# The interface between a helical minibinder and an HxlR family regulator

The starting design is a 68-residue minibinder that lays two helices against an HxlR family transcriptional regulator from Streptomycetaceae.

Target sequence: MTRSQAVNPNVCGVTAAIAVIDGKWKTSLLWLLEAGPHRPAELRRRLPGLSEKVLTQALREMESDGLVHREVHDVLPLKTVYSLTDFARRLSEALGPVSDLGHERLDRMAAEQAGQVELSAS

Starting design: SEEREALRAAQREVLREIAREIREARERGDRRRARRLRDQFRHFKSLFFKDDPDMAALSQADYDEAMQ

Modelled complex:
Amino acid sequence: MTRSQAVNPNVCGVTAAIAVIDGKWKTSLLWLLEAGPHRPAELRRRLPGLSEKVLTQALREMESDGLVHREVHDVLPLKTVYSLTDFARRLSEALGPVSDLGHERLDRMAAEQAGQVELSAS
Amino acid sequence: SEEREALRAAQREVLREIAREIREARERGDRRRARRLRDQFRHFKSLFFKDDPDMAALSQADYDEAMQ
Repeated sequence: MTRSQAVNPNVCGVTAAIAVIDGKWKTSLLWLLEAGPHRPAELRRRLPGLSEKVLTQALREMESDGLVHREVHDVLPLKTVYSLTDFARRLSEALGPVSDLGHERLDRMAAEQAGQVELSAS
Repeated sequence: SEEREALRAAQREVLREIAREIREARERGDRRRARRLRDQFRHFKSLFFKDDPDMAALSQADYDEAMQ
């Protein structure tokens, strides 16, 4: 689903917030940039399998959504550095409790599967 | 292929780096940092290896060894 199809400014805030991290690599990029500013080559080294084209597109989308700040130095060759905005840092912190709930669910699912296997073997 | 094997090895090494960062954070007593890094480890393992159970198991074993 494209961002234009998934997000309407009249939808609830939860839906709008989730839409900005919708994508295979964006949560991983968010986590890497929490450690500080990165050049694109550094991000690719930490995410083997991420092509330059896909990274560039993801970072453009994240910039458009207000998650990253892009700084271009005037020295040739041009050096581009990405860093998190204040909004992105606050979003990352807000995702902590959501992650905790997700882990609780995963633990319950694992316990239910273990119980189901035990009942089947009996 | 050699390219696929090299990619898998690089991905495994990234996970090893995260596991070492978790161990270091735990040794410092930085429980919040260690917890956040553990979530990162789980996410990166899924990102790289959700469809490769052998590599997922190897990376989990690397993690378990680092936590000893």

The binder's first helix runs along a target loop, with Leu7, Ala10, Gln11 and Val14 gathered around the target's Pro48; farther along, binder Glu21 forms a salt bridge with target Arg46. The second helix, from Arg35 to Phe48, covers a mainly helical surface that includes the target's Trp25, Ser28, Trp31, Leu32, Asp100 and His103. Both chains have a leucine at position 47.

All structures and binding effects described here are computational predictions, and none is a laboratory measurement. Each round edits the binder that is best so far, called the incumbent, and is judged against it.

## The target loop and the surface around Trp31

The modeled complex suggests that Q11Y, the edit in round 1, greatly loosens binding. The binder's Gln11 packs against target Pro48 and hydrogen-bonds to its backbone. A rigid aromatic ring may be unable to reproduce that arrangement, although the variant cannot be placed reliably enough to tell.

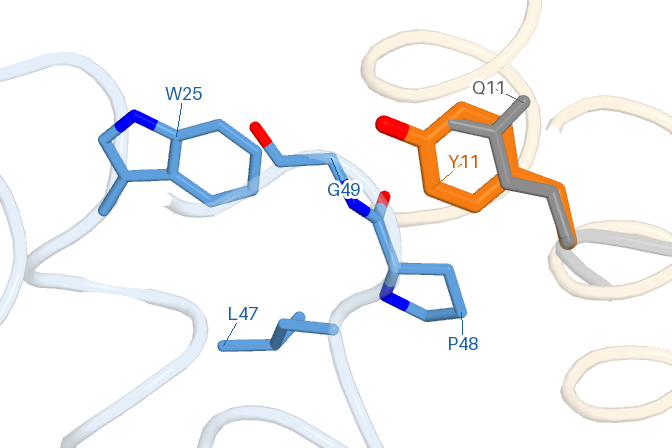
Q11Y laid onto the earlier pose, with the old side chain in gray, the new one in orange, and target Trp25, Leu47, Pro48 and Gly49 in blue. Each close-up shows one of several predicted models, with close polar atoms joined by dashes; the description keeps to bonds found in a majority of the models.

For the E21R and F44A variant of round 2, predicted binding deteriorates sharply, and no dependable pose emerges. Binder Arg21 would bring a positive charge toward target Arg46, while Ala44 lacks the ring that lay against target Ser28, Leu32 and Leu47. Either edit could be responsible.

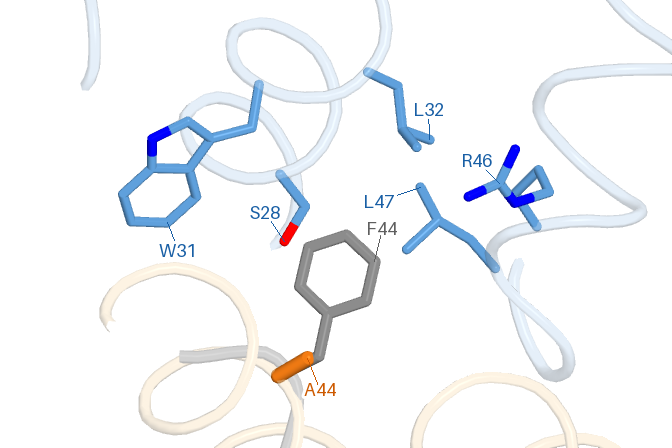
F44A laid onto the earlier pose, near target Ser28, Leu32 and Leu47.

In round 3, Q40Y weakens the computed interaction. Like the glutamine it replaces, binder Tyr40 packs against target Trp31, and it adds hydrogen bonds to that residue's backbone and to target Glu34. These apparent gains leave the decline unexplained.

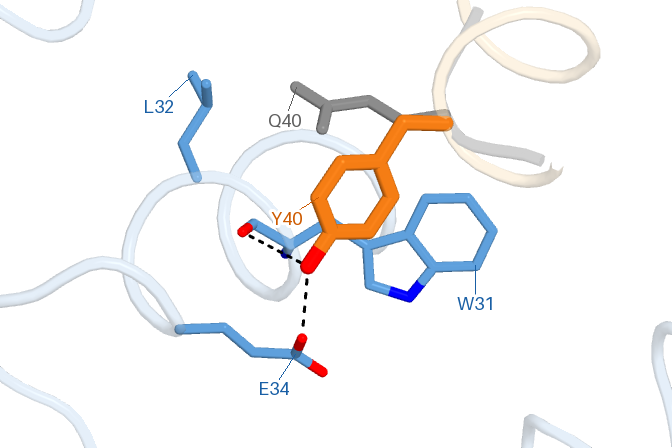
Q40Y beside target Trp31, Leu32 and Glu34.

With Q40N in round 4, predicted affinity falls steeply and the binder's placement becomes uncertain. Asparagine keeps the amide but is one methylene shorter, which may cost the packing against target Trp31 and leave a polar group poorly placed.

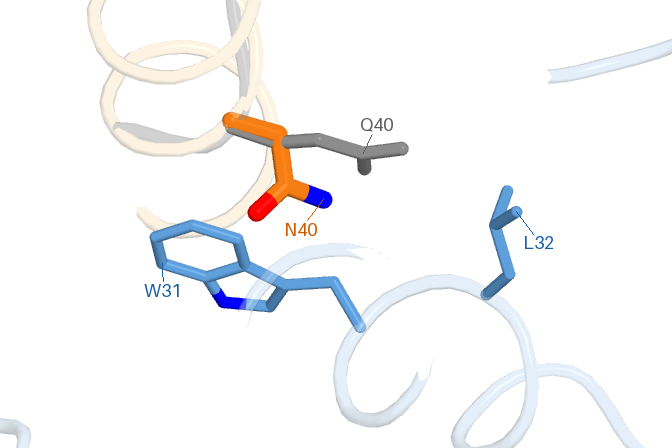
Q40N laid onto the earlier pose, beside target Trp31 and Leu32.

Modeling suggests that L7F and L47N, combined in round 5, loosen binding greatly. The first edit enlarges a side chain resting on target Pro48; the second makes polar a leucine that packs against target Lys24 and Trp25. No reliable complex results, and the two effects cannot be separated.

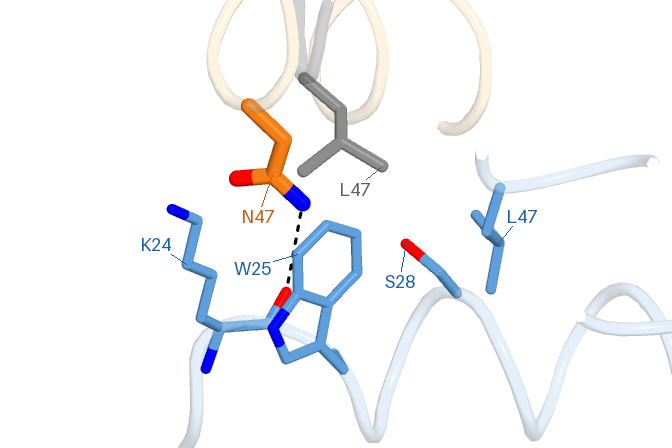
L47N near target Lys24, Trp25 and Ser28.

## The Asp100 flank and the hydrophobic contacts

For the D39R variant of round 6, predicted binding improves. The binder's Asp39 hydrogen-bonds to target Ser99 and His103 but lies close to the like charge of target Asp100. Arg39 forms a salt bridge with that aspartate, keeps the packing on Trp31, and adds packing and a backbone hydrogen bond at target Gly96. Turning repulsion into attraction seems to outweigh the loss of both the old hydrogen bonds and binder Arg35's bridge to Asp100. This variant becomes the incumbent.

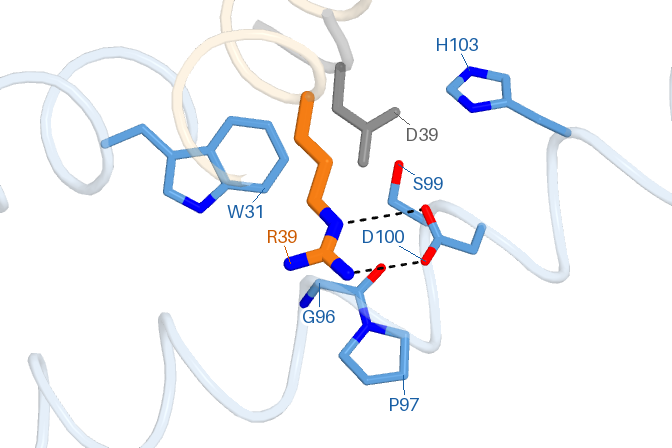
D39R among target Trp31, Gly96, Ser99, Asp100 and His103.

In round 7, L7I leaves the computed interaction essentially unchanged. Both isomers pack against target Pro48, so the branching of this binder side chain appears to matter little. The incumbent keeps its leucine.

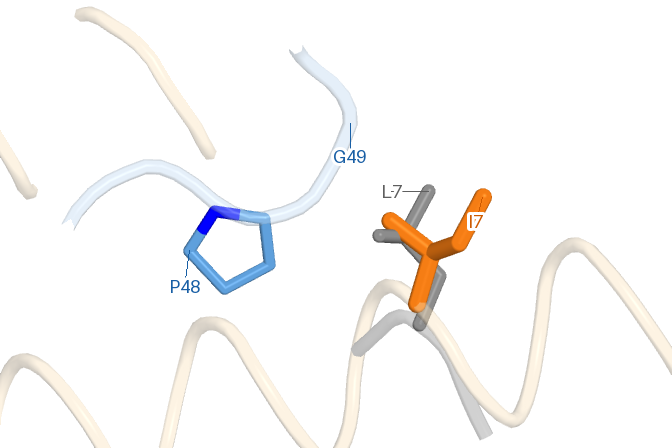
L7I beside target Pro48 and Gly49.

When F44Y enters the binder in round 8, predicted affinity falls. Tyr44 touches the same target residues as Phe44, namely Ser28, Leu32 and Leu47, so no lost contact accounts for the result. The added hydroxyl gains no hydrogen bond to the target and may be costly to bury beside the leucines.

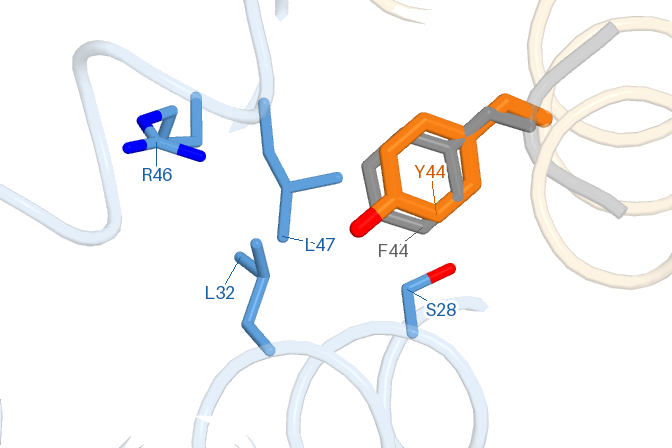
F44Y against target Ser28, Leu32 and Leu47.

The modeled complex suggests that L7F with F44N, in round 9, loosens binding. Binder Asn44 hydrogen-bonds to target Ser28 but abandons both target leucines. On the first helix, Phe7 rests on target Gly49 instead of Pro48, and Gln11 loses its backbone hydrogen bond. A new salt bridge from binder Glu17 to target Arg45 apparently cannot offset these changes.

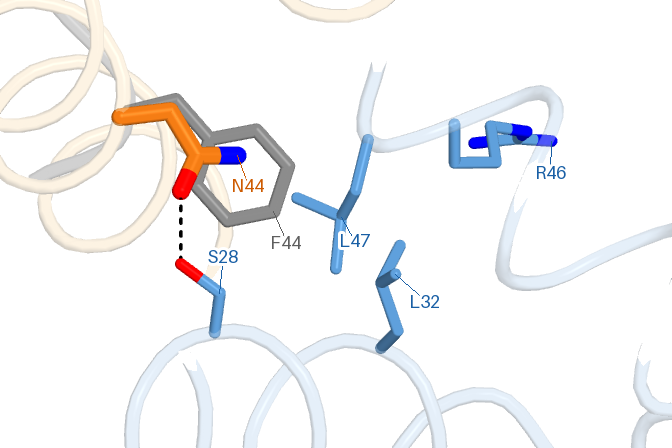
F44N near target Ser28, Leu32 and Leu47.

For the L47A variant of round 10, binding is expected to deteriorate. The binder's leucine packs against target Lys24 and Trp25, whereas alanine only grazes Lys24 and Ser28. This position probably needs enough hydrophobic bulk to reach the tryptophan.

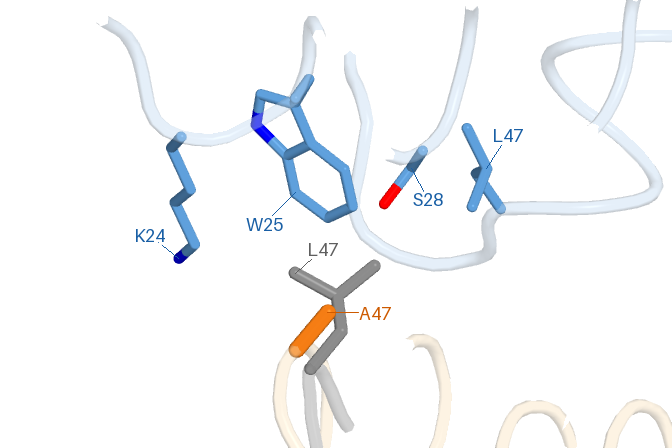
L47A facing target Lys24, Trp25 and Ser28.

In round 11, Q11R together with R39D weakens the predicted interaction. Binder Arg11 preserves both of the glutamine's contacts with target Pro48, while Asp39 regains its original contacts, including the like-charge approach to target Asp100. Binder Glu17 and Arg35 gain salt bridges to target Arg45 and Asp100, respectively, and binder Gln40 settles back against Trp31. Given round 6, the reversion at position 39 is the likelier cause.

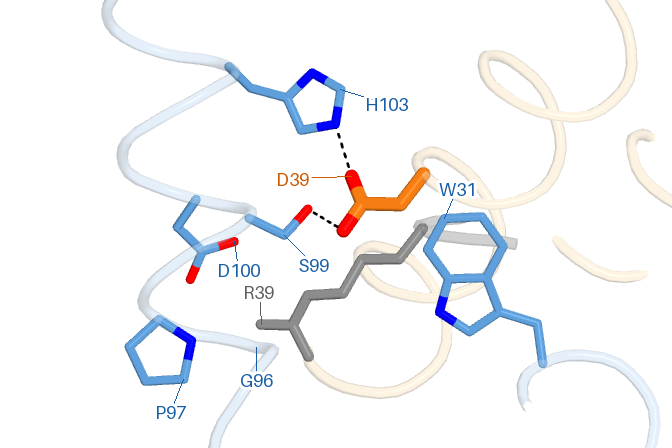
R39D among target Trp31, Gly96, Ser99, Asp100 and His103.

## Around Ser28, Leu32 and Pro48

With H43Y and L47V in round 12, computed affinity falls. The binder's His43 packs against target Thr27, Ser28 and Trp31 and hydrogen-bonds to Ser28; tyrosine loses both that bond and the Trp31 contact. The shorter Val47 retains target Trp25 but no longer reaches Lys24. Both edits thin the interface, and either may contribute.

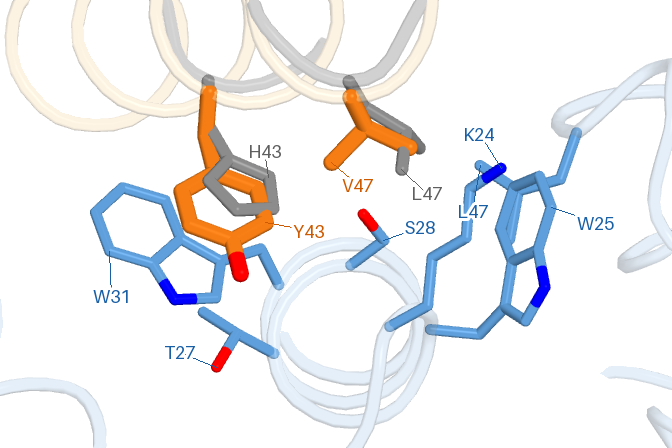
H43Y and L47V near target Lys24, Trp25, Thr27, Ser28 and Trp31.

Modeling suggests that Q11V and E21P, paired in round 13, greatly loosen binding. Valine has no side-chain donor for the backbone of target Pro48, and proline both removes the charge that pairs with target Arg46 and may distort the binder's first helix. Without a trustworthy pose, these explanations remain conjecture.

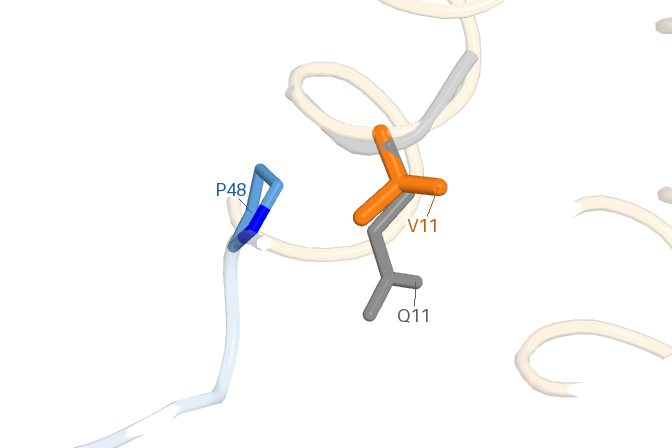
Q11V laid onto the earlier pose, beside target Pro48.

For the R36K and F44K variant of round 14, predicted binding deteriorates. In the incumbent, binder Arg36 only brushes target Glu34, whereas Lys36 forms salt bridges with both Glu34 and Glu93. Binder Gln40 also regains its packing on target Trp31. Lys44, however, loses target Ser28 and brings a charge alongside target Leu32 and Leu47, a plausible source of the penalty.

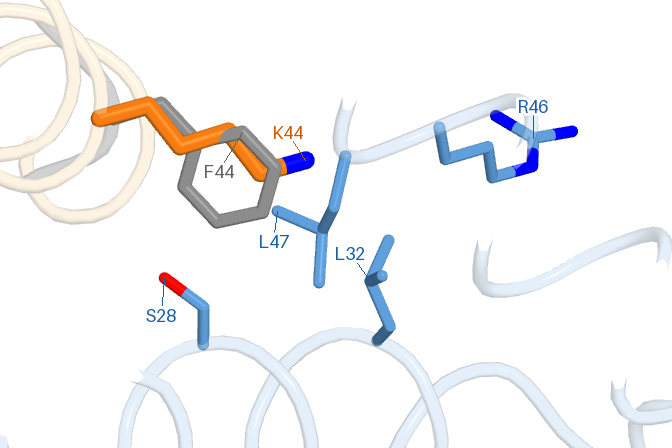
F44K near target Ser28, Leu32 and Leu47.

In round 15, A10E combined with Q40M strengthens the computed interaction. Binder Glu10 packs against target Pro48 much as alanine does. The incumbent's Gln40 makes only marginal contact with target Trp31 and Leu32, but Met40 packs against both. A flexible, nonpolar chain may fit here better than the short asparagine or rigid tyrosine, although neither edit is tested alone. Both are carried into the new incumbent.

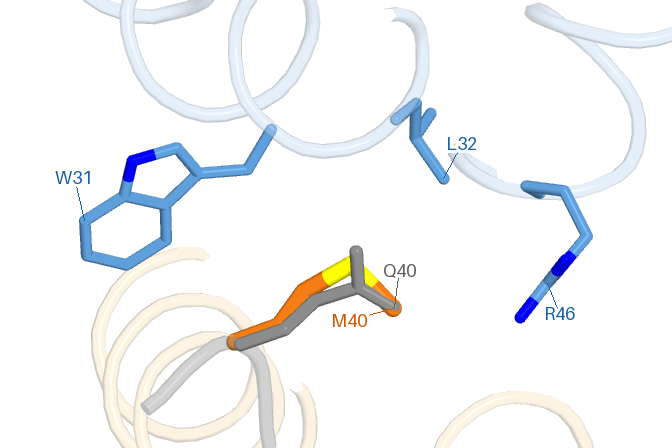
Q40M against target Trp31 and Leu32.

When H43M and F44W enter the binder in round 16, predicted affinity falls steeply. Met43 keeps the histidine's packing partners but loses the hydrogen bond to target Ser28. Trp44 retains the phenylalanine's partners, yet binder Met40 loses contact with target Leu32, perhaps through crowding by the larger ring. The share due to each edit is unknown.

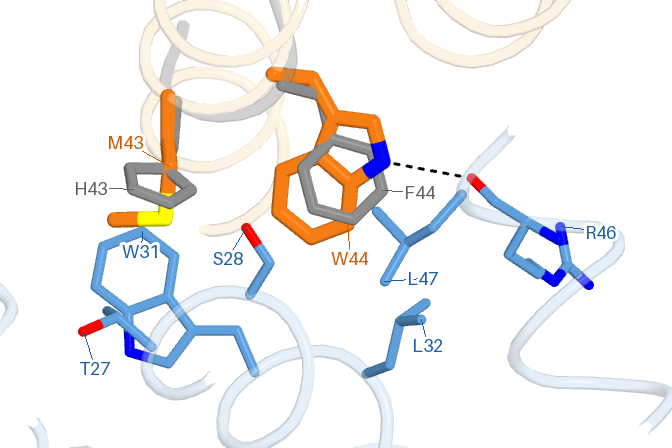
H43M and F44W among target Thr27, Ser28, Trp31, Leu32 and Leu47.

The modeled complex suggests that Q11R with D54E, in round 17, does not appreciably change binding. Binder Arg11 again keeps the packing and backbone hydrogen bond at target Pro48, and binder Glu17 again pairs with target Arg45. Position 54, on the binder's third helix, makes no persistent target contact with either side chain. The incumbent stands, and the apparent tolerance for Arg11 further implicates R39D in round 11.

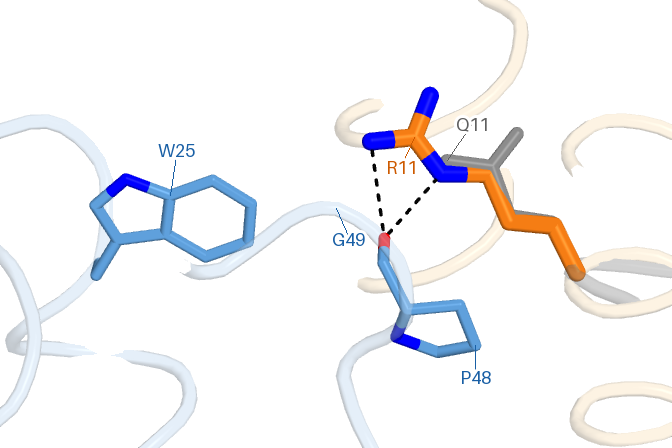
Q11R near target Trp25, Pro48 and Gly49.

## What the target asks of a binder

The best design carries A10E, D39R and Q40M. Its interface is modeled with confidence, and it is predicted to bind far better than the starting design.

Final design: SEEREALRAEQREVLREIAREIREARERGDRRRARRLRRMFRHFKSLFFKDDPDMAALSQADYDEAMQ

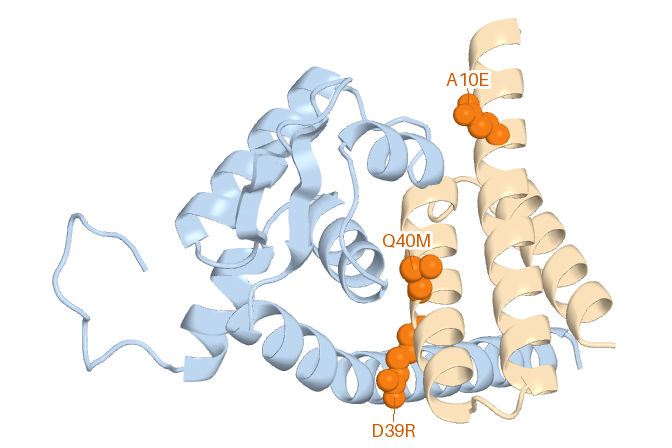
The whole final complex, with the target in pale blue, the binder in pale orange, and side chains that differ from the start as orange spheres.

The predictions favor a hydrophobic center on the binder's second helix. Phe44 covers target Ser28, Leu32 and Leu47, and every variant that replaces it fares worse, although only tyrosine is tested alone. Binder Leu47 supplies the bulk to reach target Lys24 and Trp25. Methionine appears to suit position 40, against target Trp31 and Leu32, while His43 combines packing with a hydrogen bond to target Ser28. At the edge of this patch, the clearest preference is for arginine at position 39, opposite target Asp100.

On the first helix, the models favor leucine or isoleucine at position 7 and a long, flexible hydrogen-bond donor, glutamine or arginine, at position 11, both against target Pro48. Binder Glu21 is worth retaining opposite target Arg46, though it is never edited in isolation.

The predictions argue against aspartate at binder position 39, asparagine or tyrosine at 40, tyrosine at 11, a shortened side chain at 47, and polar or larger replacements at 44. Added hydrogen bonds and salt bridges do not rescue the variants that disturb the hydrophobic center.